Mutating a minibinder against a sucrose phosphatase-like domain

The surface this binder covers, on a sucrose phosphatase-like domain-containing protein, is the exposed edge of a β-sheet with a helix on either side. The 85-residue minibinder pairs its third strand with that edge. Its first two strands lie against one flanking helix, while its own first helix meets the other and reaches the target's C-terminal tail.

Target sequence: MEENKVSKSIAAGKVLAHLNISREEAMAFGDGENDIDLLEYVGLGIAMGNGGERIKQSADYVTLRASEDGITHALKKFEIIE

Starting binder sequence: QKITKLRIFGMDLDDEDDNEYLFVIDDERGGKRIAILLVADKNDKDAIKDFKKAAEAIVKQAKKSGLNVKPVNDKLGDLSLTIDV

The two are predicted to dock like this:
């Protein structure tokens, strides 16, 4: 299955390059199949607990559901916040 | 780690159904930074709520590190965003 649209990873790559930030310095959160390329592109890809099996399989870490403050949970896990 | 700089951008990643934000956080020594990409489906109330809590937590952590977080008018392509604190 071939996508003809600009992918999130390509757009994110342009933004990071403009800021002189390497992909290894980036983390991203996603919950859908359209986020898989972004999660694989960044150095730390995090799937939301409410996401599907495909994105969870692609992610480096699966956090809690959005309804359970999954983003905040991961930020604490990776020591971005206390 | 002590946060020495925080920049927040709204982004258009060519996905009309999502809100996308980029947080750039520098450490105290200024030699390392981390970019955090948050994507939230505009139609998912739980995702939006979770996203907002996370954004507030990142800003709170920056304030605890001694940063005076104020509006930043940075542009990246067609996007700019300032989070009110």
């Amino acid at each position: 299955m071939e996508e003809n649209k600009v992918s999130k990873s390509i757009a994110a790559g342009k933004v990071l390059a403009h800021l002189n930030i390497s992909r290894e310095e980036a983390m991203a959160f996603g919950d859908g199949e359209n986020d898989i390329d972004l999660l694989e592109y960044v150095g730390l890809g995090i799937a939301m607990g409410n996401g599907g099996e495909r994105i969870k399989q692609s992610a480096d870490y699966v956090t809690l559901r959005a309804s359970e403050d999954g983003i905040t949970h991961a930020l604490k896990k990776f020591e971005i916040i206390e | 780690q002590k946060i020495t700089k925080l920049r927040i951008f709204g982004m258009d990643l060519d996905d009309e159904d999502d809100n996308e934000y980029l947080f750039v956080i520098d450490d105290e020594r200024g030699g390392k930074r981390i970019a955090i990409l948050l994507v939230a489906d505009k139609n998912d109330k739980d995702a939006i709520k979770d996203f907002k809590k996370a954004a507030e937590a990142i800003v709170k952590q920056a304030k605890k590190s001694g940063l005076n977080v104020k509006p930043v008018n940075d542009k990246l392509g067609d996007l700019s965003l300032t989070i009110d604190v």

All structures and effects on binding described here are computed, not measured. Each round mutates the reference, meaning the best design so far, and is judged against it.

Round 1 introduces E20S/D26Y, and the binder is predicted to bind more strongly. Both sites are on its second strand. D26 has no stable contact, whereas Y26 rests on target L19 and I21, hydrophobic partners that suit an aromatic ring. S20 gives up the glancing contact of E20 with target K8. The tyrosine looks the likelier cause, but a paired change cannot establish that. Both mutations enter the reference.

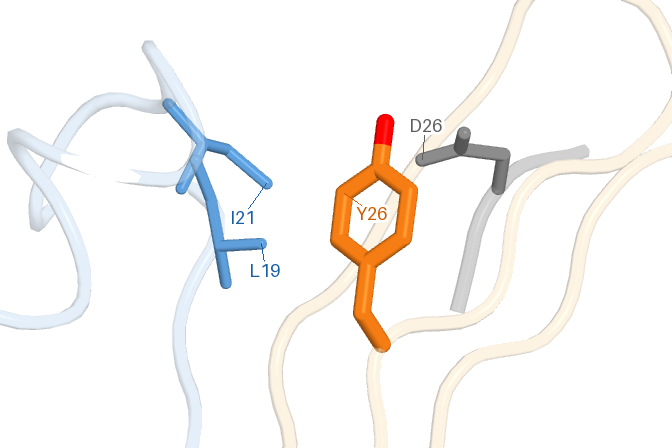
D26Y beside target L19 and I21, with the old binder laid onto the new pose, the old side chain gray, the new one orange and target residues blue. Only one of the repeated predictions is pictured each time, with dashes for its possible hydrogen bonds; only those that persist from model to model count as bonds in the text.

In round 2, Y26G renders the binder less potent in the prediction. Glycine has no side chain to cover target L19 and I21, and binder R29 also loses its hydrogen bond to the backbone of target I80. This supports a role for the ring, although glycine may also loosen the strand. Y26 stays.

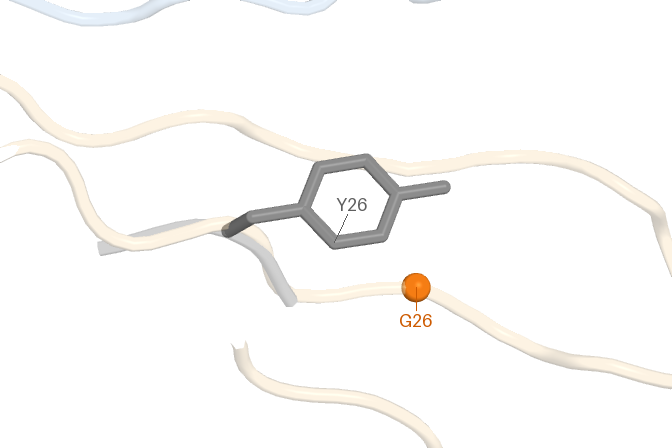
Y26G, with the old binder laid onto the new pose.

Relative to the reference, L38V in round 3 gives a better predicted binder. On the third strand, valine touches target F29 and I71 just as leucine does, but its neighbor V39 gains a backbone hydrogen bond with target F29, and binder D18 gains a hydrogen bond to target N34. The smaller, β-branched residue favors strand geometry and may let the pairing extend. V38 is carried forward.

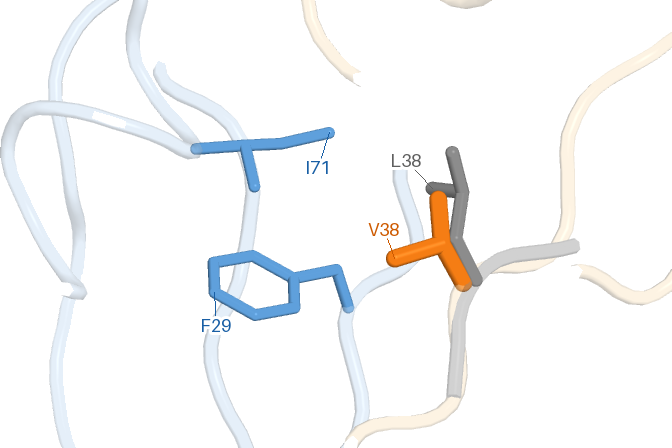
L38V beside target F29 and I71.

With F51V in round 4, the binder is expected to bind less strongly. Either residue at this helix position only grazes target I71, so direct contact explains little. Binder Y26 loses target L19 and binder R29 loses its bond to target I80, suggesting that the large ring supports the binder's shape. F51 is kept.

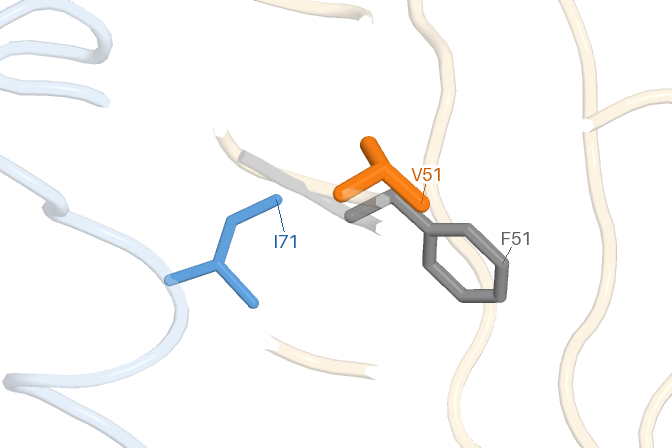
F51V beside target I71.

L37E, in round 5, renders the modelled binder far less potent. In the middle of the third strand, L37 lies against target A12 and A28. Glutamate preserves the backbone hydrogen bonds with target M27 and F29, but trades target A12 for target L38. Placing a charge in such nonpolar surroundings is probably costly even with the pairing intact. The reference stands.

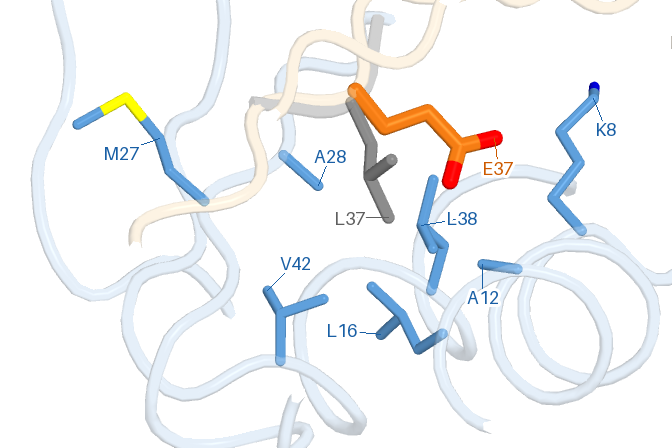
L37E among target K8, A12, L16, M27, A28, L38 and V42.

Compared with the reference, D17L/R29K in round 6 makes a much poorer predicted binder. In a binder loop, L17 reaches target K8, where D17 has no lasting contact. On the second strand, K29 fails to keep the arginine's hydrogen bond to the backbone of target I80, despite sharing its charge. Either mutation could be responsible, and neither is kept.

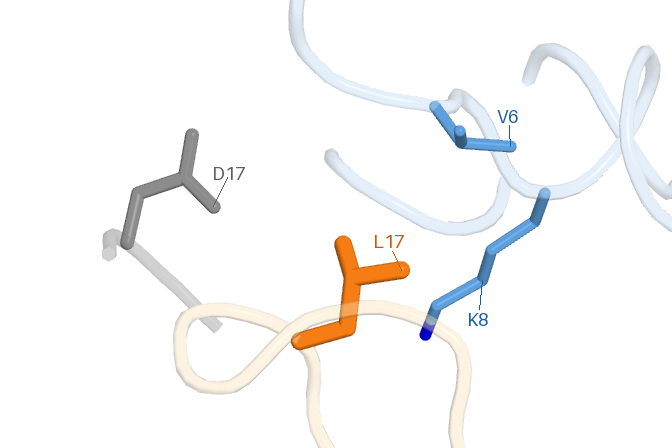
D17L near target V6 and K8, with the old binder laid onto the new pose.

Given A57N in round 7, the binder is predicted to bind about as strongly. The longer side chain reaches from the binder's helix to settle on target I81, which alanine only brushes, while binder M11 loses target V15. The added contact brings no net benefit, and A57 remains.

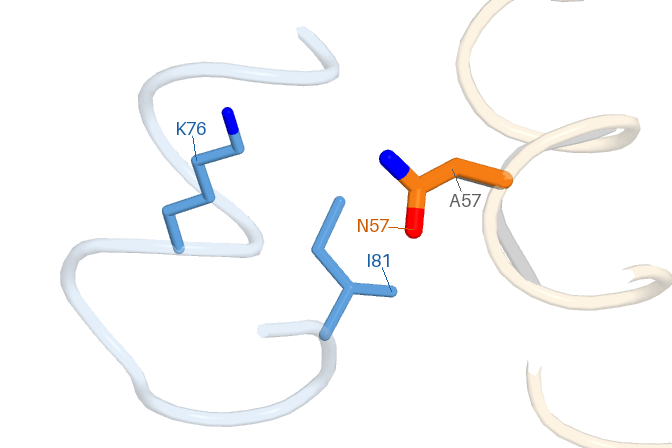
A57N near target K76 and I81.

In round 8, R29Y/I34W renders the binder far less potent by computation. On the third strand, W34 keeps the isoleucine's contacts with target M27 and I80 and adds target E25, A26 and L44. Y29, however, loses the bond to the backbone of target I80. As in round 6, losing arginine accompanies a large drop, though the bulky tryptophan could contribute. Both are discarded.

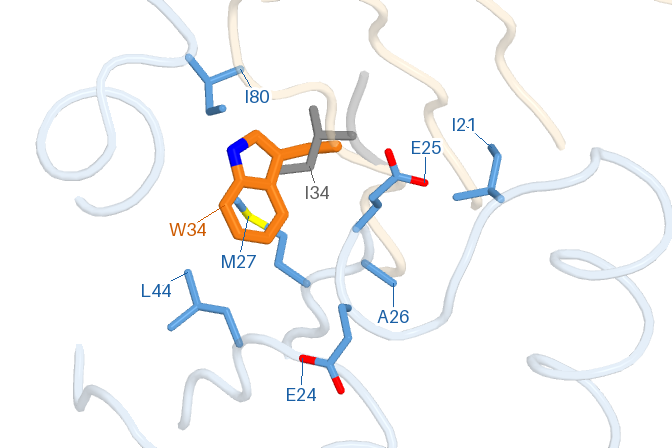
I34W among target I21, E24, E25, A26, M27, L44 and I80.

Against the reference, R29G alone in round 9 makes a much poorer predicted binder. The hydrogen bond to target I80 disappears, as does the salt bridge between binder R33 and target E25. This isolates position 29. Since neither lysine nor tyrosine holds the target's tail either, the reach and hydrogen-bonding geometry of arginine's guanidinium group probably matter. R29 stays.

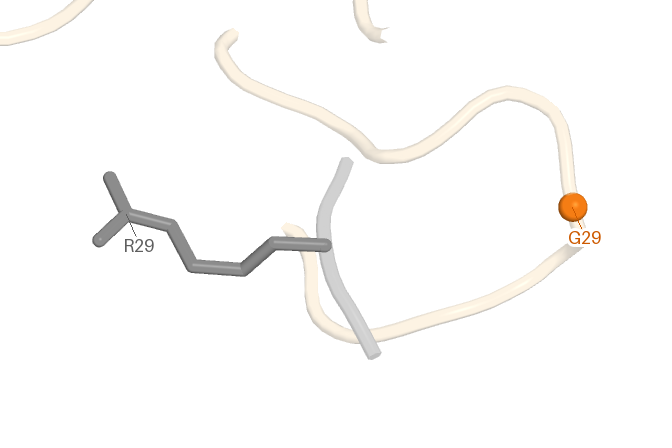
R29G, with the old binder laid onto the new pose.

With D27L in round 10, the binder is expected to bind more strongly. Both side chains at this second-strand position only skim target I80, and the one gain is binder Q61 against target I81. The contacts say little about why, though removing a negative charge near the target's acidic tail may help. L27 joins the reference.

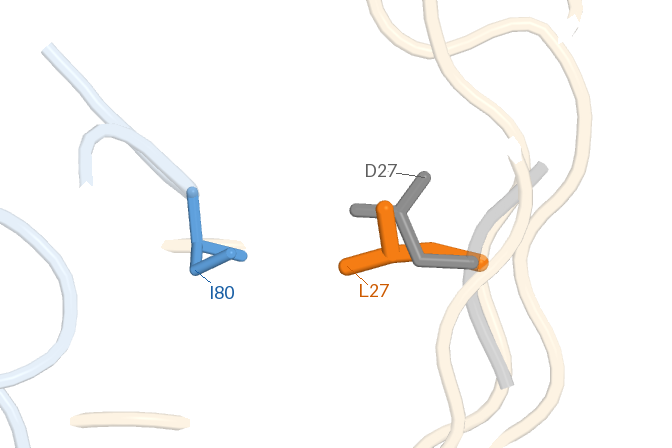
D27L beside target I80.

V39S, in round 11, leaves predicted potency about the same. On the third strand, valine leans on target K8 and D35, whereas serine hydrogen-bonds to both, and the backbone bond with target F29 persists. Polar contacts seem to substitute evenly for packing at this charged spot. The reference keeps V39.

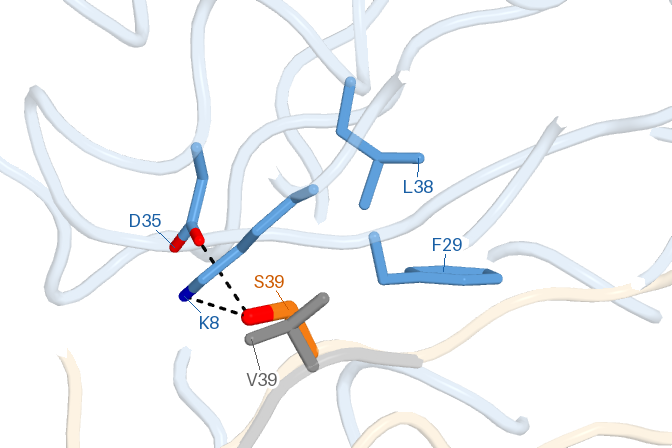
V39S among target K8, F29, D35 and L38.

Relative to the reference, I34R in round 12 gives a roughly equivalent binder in the model. Arginine retains the contact with target M27 and adds target I80, while binder R29 gains a salt bridge with target E82. The aliphatic stem of R34 can apparently stand in for isoleucine. I34 is retained.

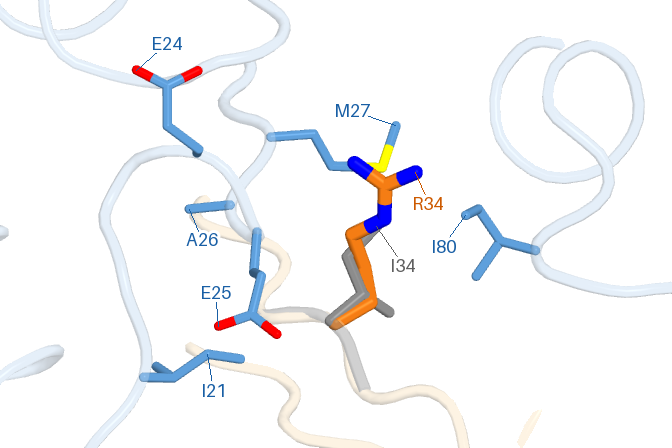
I34R among target I21, E24, E25, A26, M27 and I80.

If the binder takes I36Y, as in round 13, it is predicted to bind far less strongly. From the third strand, I36 fits against target M27, F29 and L75. Tyrosine trades target F29 for I80, and neighboring binder A35 loses target I21 and A26. The ring is probably too large for this hydrophobic site and disturbs the strand's seating. I36 stays.

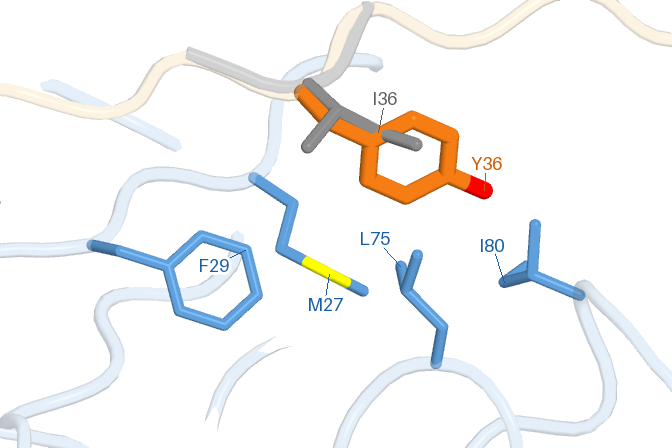
I36Y among target M27, F29, L75 and I80.

In round 14, Q61E renders the modelled binder neither more nor less potent. This helix residue still touches target I81 and hydrogen-bonds to the backbone of target E82, but packing against E82 gives way to a close approach of like charges. The chain end may be exposed enough to soften the repulsion. Q61 is kept.

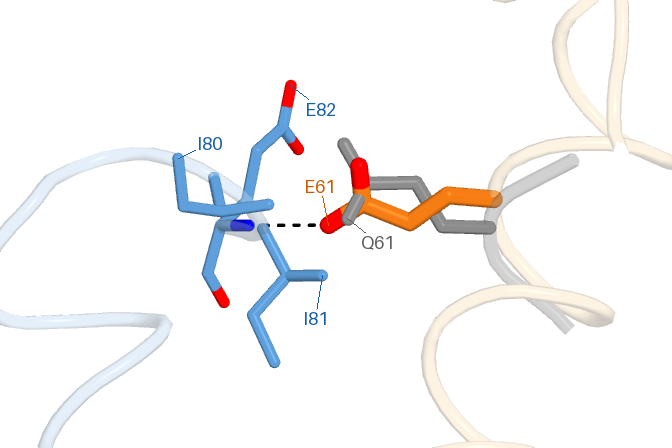
Q61E beside target I80, I81 and E82.

Next to the reference, L37R/D50H in round 15 makes a far poorer predicted binder. Beforehand, L37 sits on target A12 and A28, and D50 in the binder's helix hydrogen-bonds to the backbone of target G70 and I71. The mutant cannot be placed reliably, so its contacts are unknown. Another charge at position 37 is a plausible cause, given round 5, but losing an aspartate that appears to cap a target helix could also matter. Neither mutation is kept.

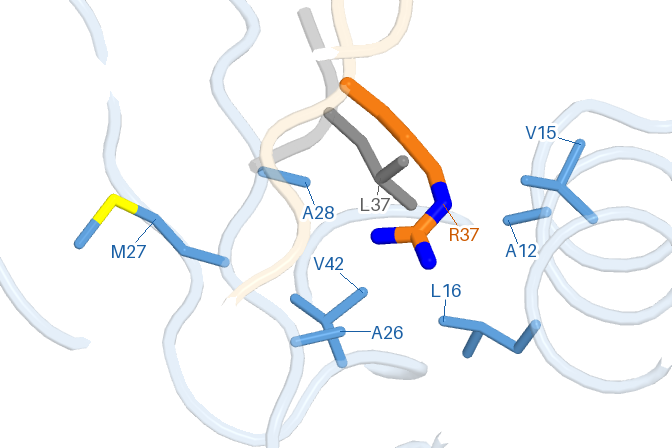
L37R with target A12, V15, L16, A26, M27, A28 and V42.

With F51Y in round 16, the binder is expected to bind about as strongly. Tyrosine, like phenylalanine, scarcely reaches target I71. Read alongside the loss with valine, this suggests that the position needs aromatic bulk for the binder's own packing. The reference is unchanged.

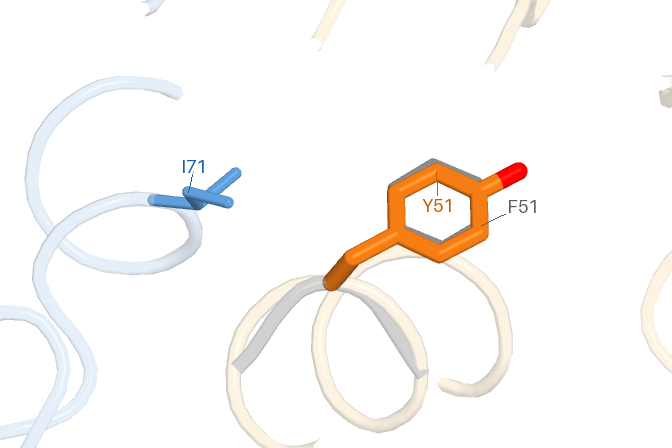
F51Y beside target I71.

R33H, in round 17, leaves computed potency much as it is. On the third strand, histidine keeps the contact with target I21, replaces the salt bridge to target E25 with a hydrogen bond, and loses the bond to the backbone of target N20. A full positive charge seems dispensable here. R33 remains.

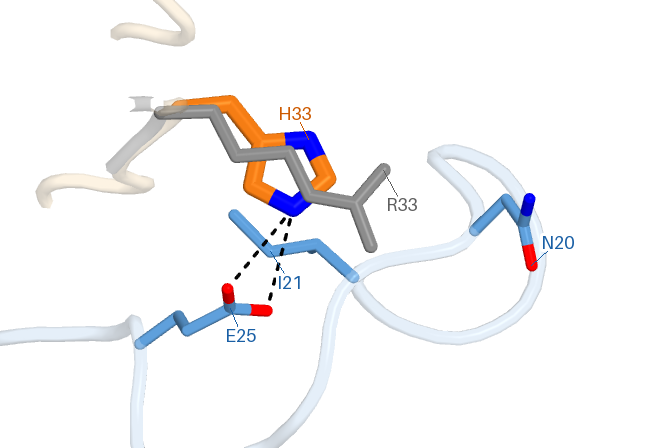
R33H beside target N20, I21 and E25.

Relative to the reference, D18H in round 18 makes a roughly equivalent predicted binder. D18, on the second strand, forms a salt bridge with target K8, while histidine finds no stable partner. Exposed salt bridges often contribute little because water competes for both charges, which may apply here. D18 is kept.

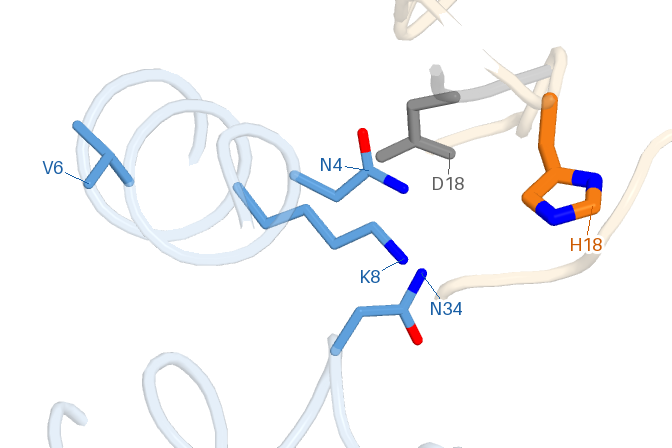
D18H near target N4, V6, K8 and N34.

The best design is the reference set in round 10, carrying E20S/D26Y/D27L/L38V. It is predicted to bind far better than the start, with a confidently modelled interface.

Final binder sequence: QKITKLRIFGMDLDDEDDNSYLFVIYLERGGKRIAILVVADKNDKDAIKDFKKAAEAIVKQAKKSGLNVKPVNDKLGDLSLTIDV

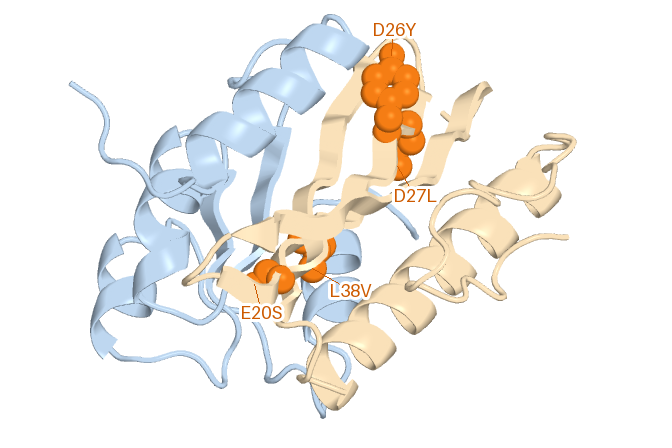
The whole final complex, with the target pale blue, the binder pale orange and side chains that differ from the start as orange spheres.

The predictions favor a binder whose third strand pairs, through the backbone of positions 35, 37 and 39, with target E25, M27 and F29. The middle of that strand does best with aliphatic side chains of modest size: isoleucine at 36 against target M27, F29 and L75, leucine at 37 against target A12 and A28, and valine at 38 against target F29 and I71.

Around this core, they favor tyrosine at binder position 26 over target L19 and I21, leucine rather than aspartate at 27, arginine at 29 to hold the backbone of the target's tail, and an aromatic residue at 51. Binder D50 bonds to the backbone of target G70 and I71, though its contribution is never tested alone. Binder positions 18, 33, 34, 39, 57 and 61 each accept a polar or charged substitute with little predicted effect. The changes to avoid in the binder are a charge at 37, a bulky ring at 36, a much smaller residue at 26 or 51, and the loss of arginine at 29.